Designing a minibinder against a phosphohistidine phosphatase

The target is phosphohistidine phosphatase from Myxococcota.

Target sequence: MQLWIIRHAIAAELGADGDDAARALTRRGRRRFRAGAAGLGAVGVGVTRVLHSPWRRAAETAHLLRPLLRGPREGALVASELLCASPGAALLSQLAVHGAAGGLAVVGHEPWLGELAAWLAFGDARHAAAIPLKKGGVVALDGTPTPGGMSVRALLPPRLLRQLGRRRR

Starting binder sequence: MTEKEKVKKALKLNEEVQELIRKVLKGDKKAIKKLRKVTKKLKKVYESIDFSSLDPLDKLQKELFKFSIKIGKFVLKDSS

In silico complex, binder last:
């Protein structure tokens, strides 16, 4: 399967109420991520599902990936609480289920996305910190969603994705 | 060697590095010597590439090669 691990776009700082899960994307964060998503489209990225953390910034980022959807759009964006914690076997089972029909994007948070990428690529998370994943950045994997069953195919910083989208002009 | 040929060589070495990393992390101590050799070779090829002269798709590979070299070095340090 093809898997795109995506860190949510730039979000507002924590407000006076302290509600981290409710932090929304900034206007600049949305604009930049749309341009990055266009860059993903320019290099041929398409997905049949987007699995995302239910936290607002991840859900809003997942919504901005809708132009990359292939096939039915109804039910294509799926919230998962498993993206709000360290990755475990249940998350890998979700990847297998949702990735069976085509490419899968996952939208979540650090440090857990780096742990997931390292676990899938190398069989453990010891080297998660070496995976550069900025807000709006992408790690591309392919293979089987088991520990060490995937290979890292690309690391796509957000600025580079935006540059690829601009070249379509 | 052209810049495109260097990128193609680096891609092949990069794939080999990732496979060797998996072997070393599973406890295959015989792979450590080969991982060291292939990581060093990838680093040498990577440093020879003028990425500014490449098409945008080939420029994407810069981050991938940097990542694989960094992970290869970390795994070798942990295995020494």
């Amino acid at each position: 399967m093809q898997l795109w691990i995506i860190r949510h776009a730039i979000a507002a700082e924590l407000g006076a109420d302290g509600d981290d899960a409710a932090r929304a994307l900034t206007r600049r964060g949305r604009r930049r991520f749309r341009a990055g998503a266009a860059g993903l489209g320019a290099v041929g990225v398409g997905v049949t599902r987007v699995l995302h953390s239910p936290w607002r910034r991840a859900a809003e980022t997942a919504h901005l990936l809708r132009p990359l959807l292939r096939g039915p759009r109804e039910g294509a964006l799926v919230a998962s609480e498993l993206l709000c914690a360290s990755p475990g076997a249940a998350l890998l089972s979700q990847l297998a289920v949702h990735g069976a029909a085509g490419g899968l994007a996952v939208v979540g948070h650090e440090p857990w996305l780096g742990e997931l990428a390292a676990w899938l690529a190398f069989g453990d998370a010891r080297h998660a910190a070496a995976i550069p994943l900025k807000k709006g950045g992408v790690v591309a994997l392919d293979g089987t969603p088991t520990p060490g069953g995937m290979s890292v195919r690309a690391l796509l910083p957000p600025r580079l994705l935006r540059q690829l989208g601009r070249r379509r002009r | 060697m052209t810049e495109k040929e260097k990128v193609k060589k680096a891609l092949k070495l990069n794939e080999e590095v990732q496979e060797l990393i998996r072997k070393v992390l599973k406890g295959d101590k015989k792979a450590i010597k080969k991982l060291r050799k292939v990581t060093k070779k990838l680093k040498k090829v990577y440093e020879s590439i003028d990425f500014s002269s490449l098409d945008p798709l080939d420029k994407l590979q810069k981050e991938l090669f940097k990542f694989s070299i960094k992970i290869g070095k970390f795994v070798l340090k942990d295995s020494s």

Every structure here, and every verdict on whether a change strengthens, weakens or preserves binding, is computed rather than measured.

1. Say we engineer E63→K and D78→P into the starting binder. Is the prediction a gain, a loss, or no real change in binding? A large loss. In the parent (the best design so far), both sit in helix 3, where E63 rests against target L155 and P157 and D78 grazes target H127. The variant cannot be placed reliably on the target. Proline may disrupt the helix and lysine reverses a charge, but this step cannot separate the two.

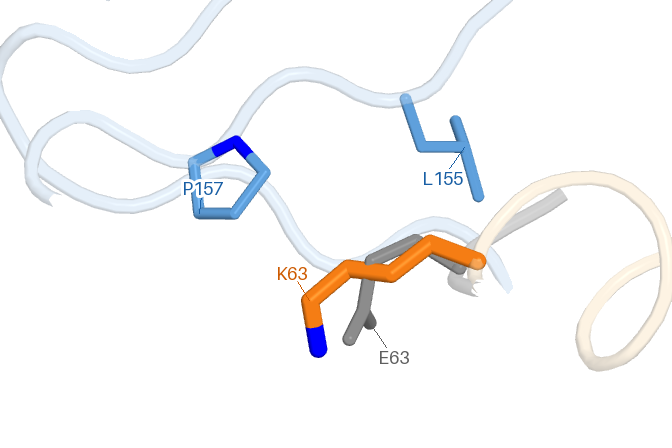
Binder E63→K beside target L155 and P157, with the old side chain gray, the new one orange and the target's residues blue. Here and below, any dashes link polar atoms that lie close in one sampled model; some don't hold up in repeat predictions, and the text doesn't count them.

2. Evaluate R22→L: is the modelled binder better, worse, or equivalent? Far worse. From helix 1, binder R22 hydrogen-bonds to the backbone of target A121 and M150 and lies against target F122 and G148. With leucine, no dependable complex emerges, plausibly because a short hydrocarbon side chain cannot supply those hydrogen bonds.

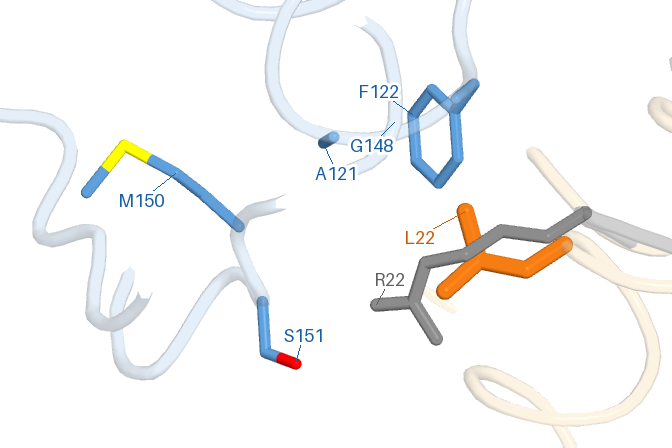
Binder R22→L with target A121, F122, G148 and M150.

3. Is Q18→F predicted to make this a weaker binder of the target? Yes, much weaker. Binder Q18, also in helix 1, fits against target F122 and V152 and hydrogen-bonds to the V152 backbone. The variant's placement is uncertain. Phenylalanine might seem suited to these nonpolar neighbours, but it adds bulk and cannot make the hydrogen bond, and either could be costly.

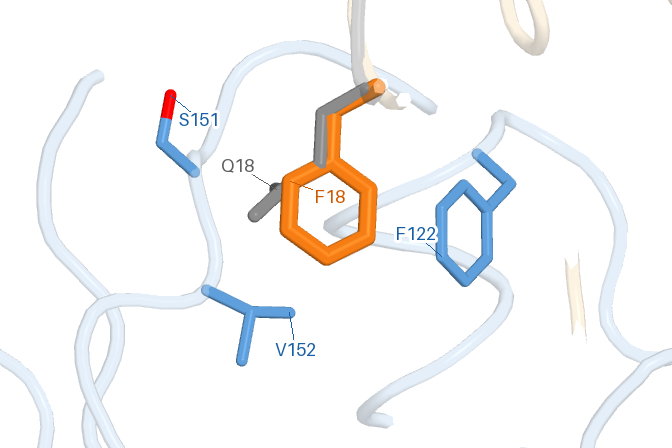
Binder Q18→F with target F122, S151 and V152.

4. Say we put Q18→L into the binder. Should we expect a gain, a loss, or no real change in binding? A large loss, again without a trustworthy bound structure. Leucine is close to glutamine in size, so bulk alone is an unlikely explanation. Both replacements lack the amide that bonds to the backbone of target V152, which suggests that this polar link matters.

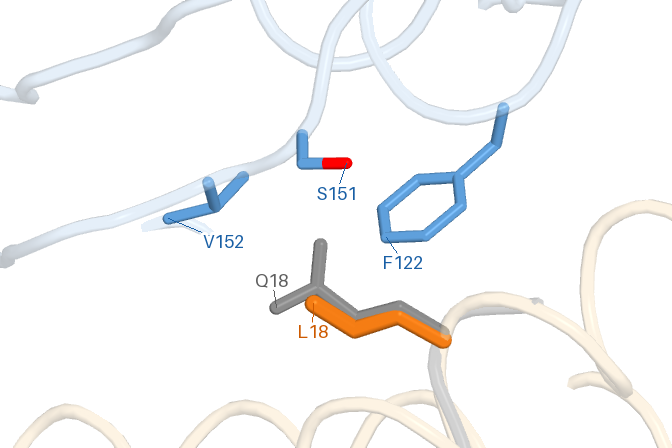
Binder Q18→L, overlaid on the parent's pose, with target F122, S151 and V152.

5. Evaluate F67→V: a better, worse, or equivalent binder in the prediction? Worse. Binder F67 extends from helix 3 into a hydrophobic patch formed by target F122, A130, I131, V152 and L155. Valine keeps A130, I131 and L155 but no longer reaches F122 or V152. It probably underfills the patch, and a new contact between binder F74 and target H127 does not make up the difference.

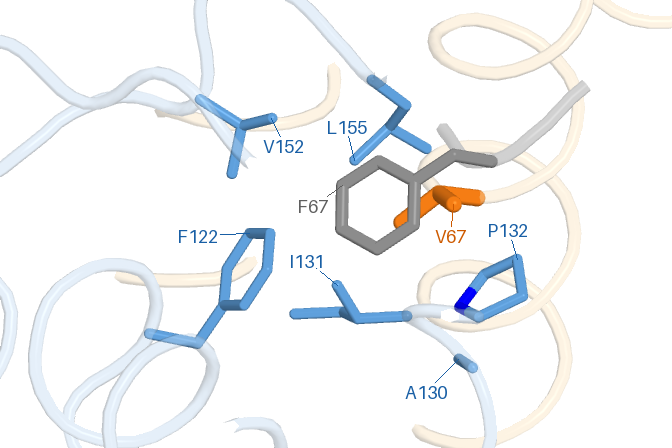
Binder F67→V among target F122, A130, I131, V152 and L155.

6. Do I21→T and V75→I together weaken predicted binding? Yes, it is weaker. In helix 1, threonine still meets target F122, as isoleucine does in the parent. In helix 3, I75 settles against target H127, which V75 only brushes. A smaller, more polar neighbour may suit the F122 ring less well, though either change could be responsible.

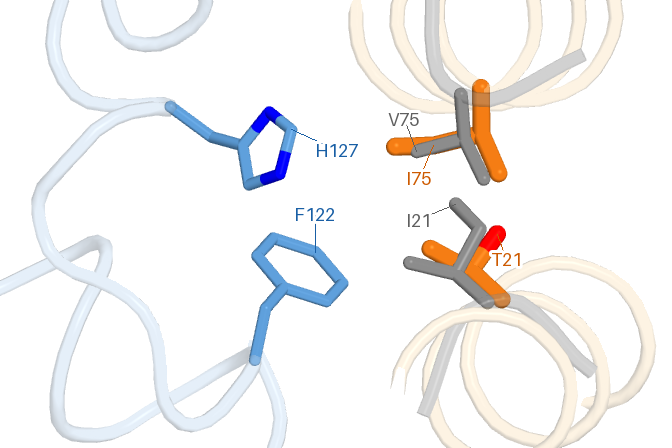
Binder I21→T and V75→I with target F122 and H127.

7. Say we introduce E63→N and L64→Q. Gain, loss, or no real change in computed binding? A large loss. These helix 3 neighbours lie along a target strand, E63 against target L155 and P157, and L64 against target V152 and R153. The variant has no convincing docked arrangement. Making the nonpolar position 64 polar is a plausible cause, but neither change is tested alone.

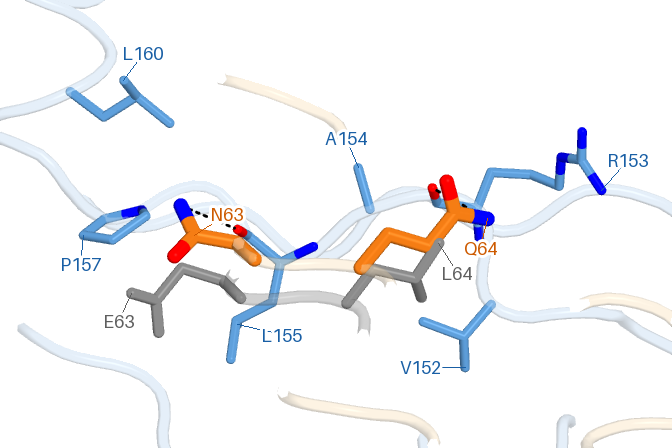
Binder E63→N and L64→Q with target V152, R153, L155 and P157.

8. Evaluate E3→Q with T39→I: is the predicted binder better, worse, or equivalent? Better. Neither position 3 in helix 1 nor position 39 in helix 2 keeps a stable contact with the target, before or after, and binder K70 loses its contact with target A130. The contacts do not explain the improvement, though an effect on the binder's own fold is possible. Both changes carry forward into the new parent.

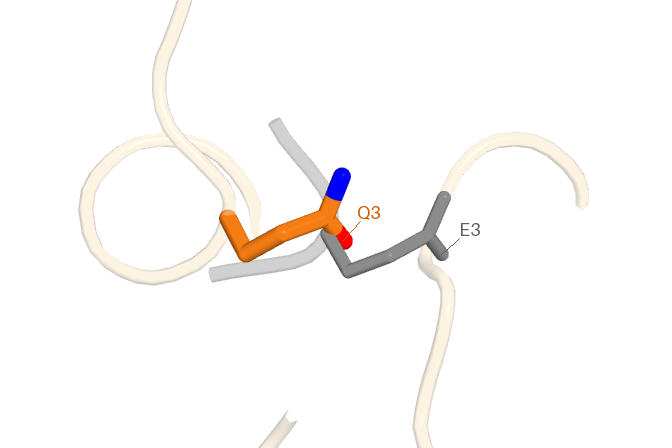
Binder E3→Q, with no target residue near enough to be drawn.

9. Are Q18→L and P56→S expected to weaken the new parent's binding? Yes, greatly. In the parent, Q18 bonds to the backbone of target V152, and P56 in helix 3 leans on target L164 and R167. The variant cannot be positioned with confidence. Step 4 suggests that Q18→L is enough to account for this, so we learn little about serine at 56.

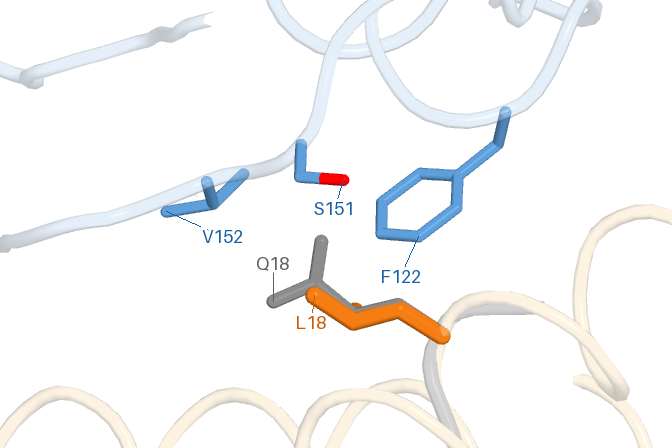
Binder Q18→L, superimposed on the parent's pose, near target F122, S151 and V152.

10. Say we engineer D78→E into the binder. Is a gain, a loss, or no real change predicted? A large loss. Binder D78 skims target H127, whereas the longer glutamate finds no lasting partner. Elsewhere, binder I71 loses its contact with H127, binder L25 and F74 pick up contacts with it, and L25 also meets target F122. The packing around this target loop seems to rearrange, but that does not clearly explain so large a drop.

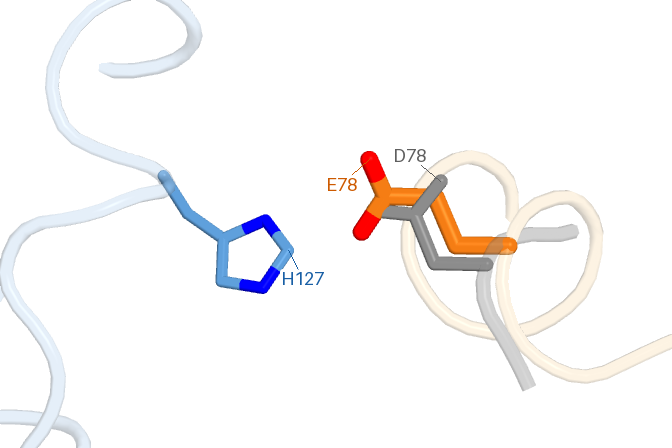
Binder D78→E beside target H127.

11. Evaluate F74→E together with D78→E: better, worse, or equivalent as modelled? Better. In helix 3, F74 rests on target A130, while E74 only grazes target A130 and H127. Binder E78 now hydrogen-bonds to H127, although binder P56 loses target L164 and binder E63 loses target P157. Only F74→E separates this variant from step 10, so it helps when E78 is present, perhaps because removing the ring lets E78 and H127 meet. Its effect alone is unknown. Both changes join the parent.

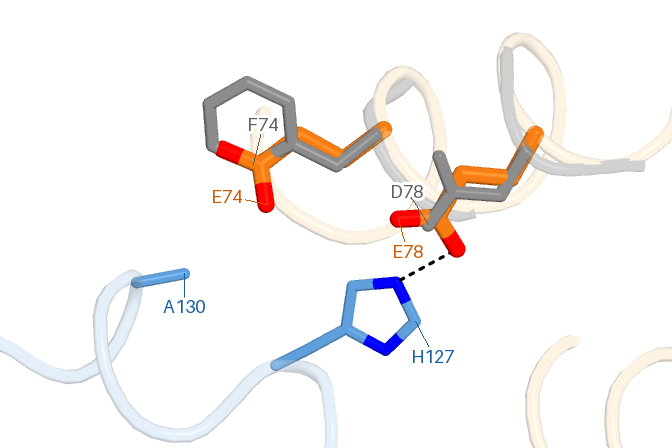
Binder F74→E and D78→E with target H127 and A130.

12. Do E15→K and L60→K make the computed binding weaker? Yes, weaker. Binder E15 in helix 1 forms a salt bridge with target R153, while K15, positive like the arginine, makes no persistent contact. Binder L60 in helix 3 nestles against target L156, L160 and L164, and K60 retains only L156. The lost charge pair and the reduced hydrophobic packing may both contribute.

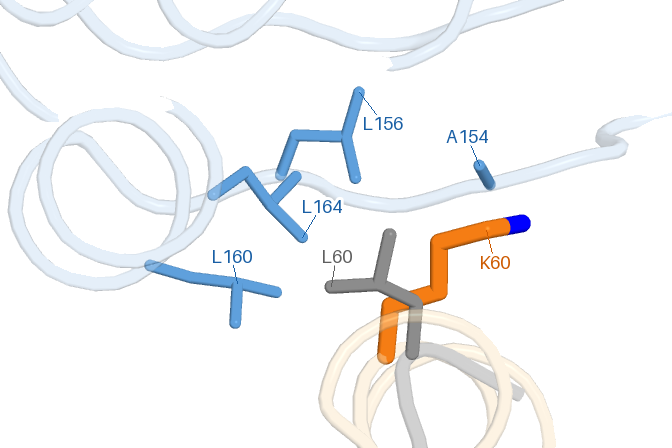
Binder L60→K with target A154, L156, L160 and L164.

13. Say we make N14→T. Gain, loss, or no real change in predicted binding? A gain. Binder N14 in helix 1 has only a glancing contact with target V152, and threonine has no consistent one. Meanwhile, binder E63 gains packing against target L155 and P157. The benefit therefore looks indirect, possibly a small shift in how the helices sit. The parent now includes T14.

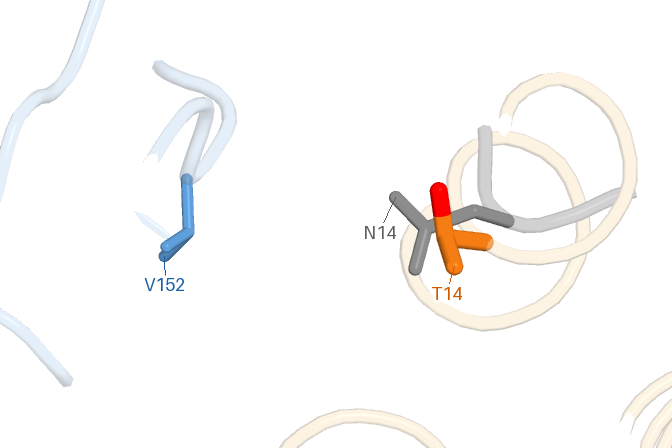
Binder N14→T near target V152.

14. Evaluate E63→A with E78→W: do we expect a better, worse, or equivalent binder? A worse one. Alanine hardly reaches target L155 and gives up target P157. Tryptophan lies against target R126 and H127 but lacks glutamate's hydrogen bond to H127, and binder I71 loses target A130. The ring's added surface apparently does not offset these losses, though the share of each change is unknown.

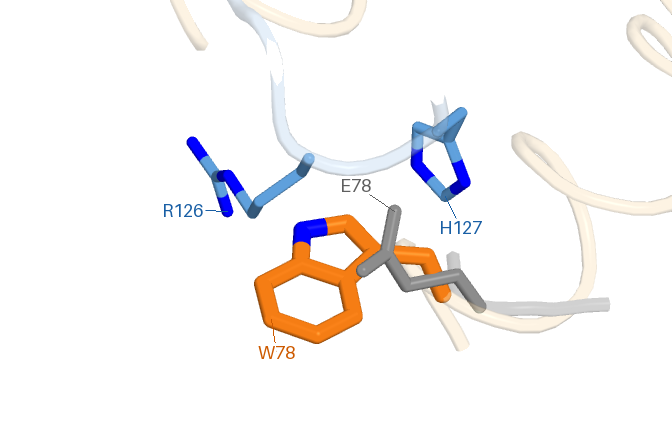
Binder E78→W with target R126 and H127.

15. Is F67→Y predicted to make this a weaker binder? Yes, weaker. Tyrosine touches the same target residues as phenylalanine: F122, A130, I131, V152 and L155. The contacts alone therefore give no reason, but burying a hydroxyl in a nonpolar patch may carry a cost. Taken with step 5, this suggests that the site prefers a side chain both large and fully hydrophobic.

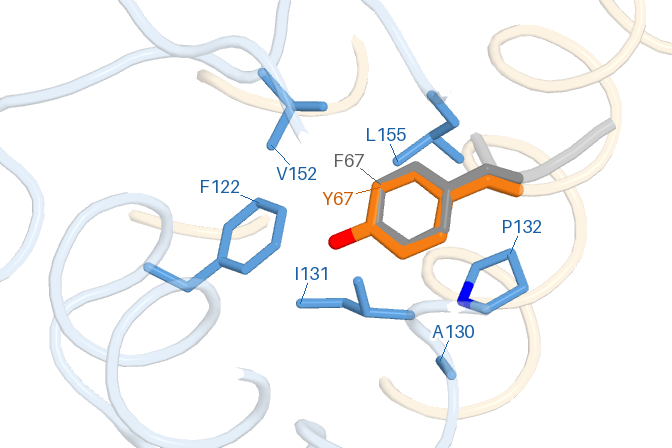
Binder F67→Y among target F122, A130, I131, V152 and L155.

The best design overall comes from step 13 and carries E3→Q, N14→T, T39→I, F74→E and D78→E. It is predicted to bind far better than the starting binder, and its interface is modelled with confidence.

Final binder sequence: MTQKEKVKKALKLTEEVQELIRKVLKGDKKAIKKLRKVIKKLKKVYESIDFSSLDPLDKLQKELFKFSIKIGKEVLKESS

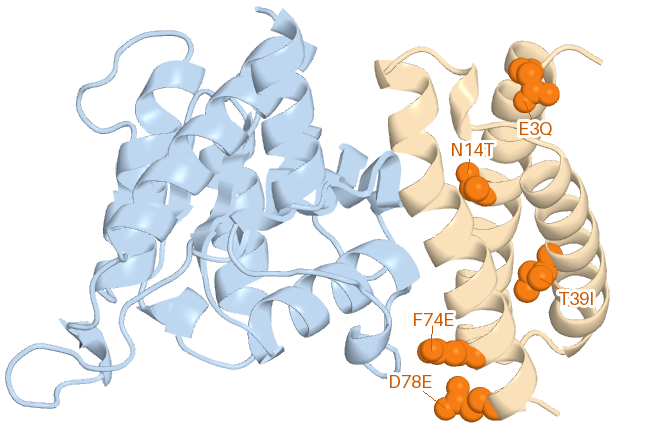
The whole final complex, with the target pale blue, the binder pale orange and the side chains that differ from the start as orange spheres.

The predictions favor a binder that covers the target's hydrophobic surface with helices 1 and 3. Binder position 67 does best as phenylalanine, spanning the patch between target F122 and L155, with binder I21 and I71 also against F122. Leucines at binder 60 and 64 cover target L156, L160 and L164 and the strand at V152, and the long side chain of binder E63 lies across target L155 and P157. Positions 21, 60, 63 and 64 are changed only in pairs and 71 not at all, so their individual needs are less certain.

Around that core, the predictions favor polar side chains with specific partners: binder Q18 and R22 bonding to the target backbone and, on evidence from paired changes, binder E15 with target R153 and binder E78 with target H127. Glutamate at 78 is favored alongside E74 but not alongside F74. Binder T14 and the Q3 and I39 pair are also worth keeping, despite making no stable target contact.

The predictions disfavor hydrophobic replacements at binder 18 or 22, and a smaller or hydroxyl-bearing side chain at 67. More tentatively, they argue against a positive charge facing target R153, polar residues at binder 21, 60 or 64, and replacing the glutamates at binder 63 and 78.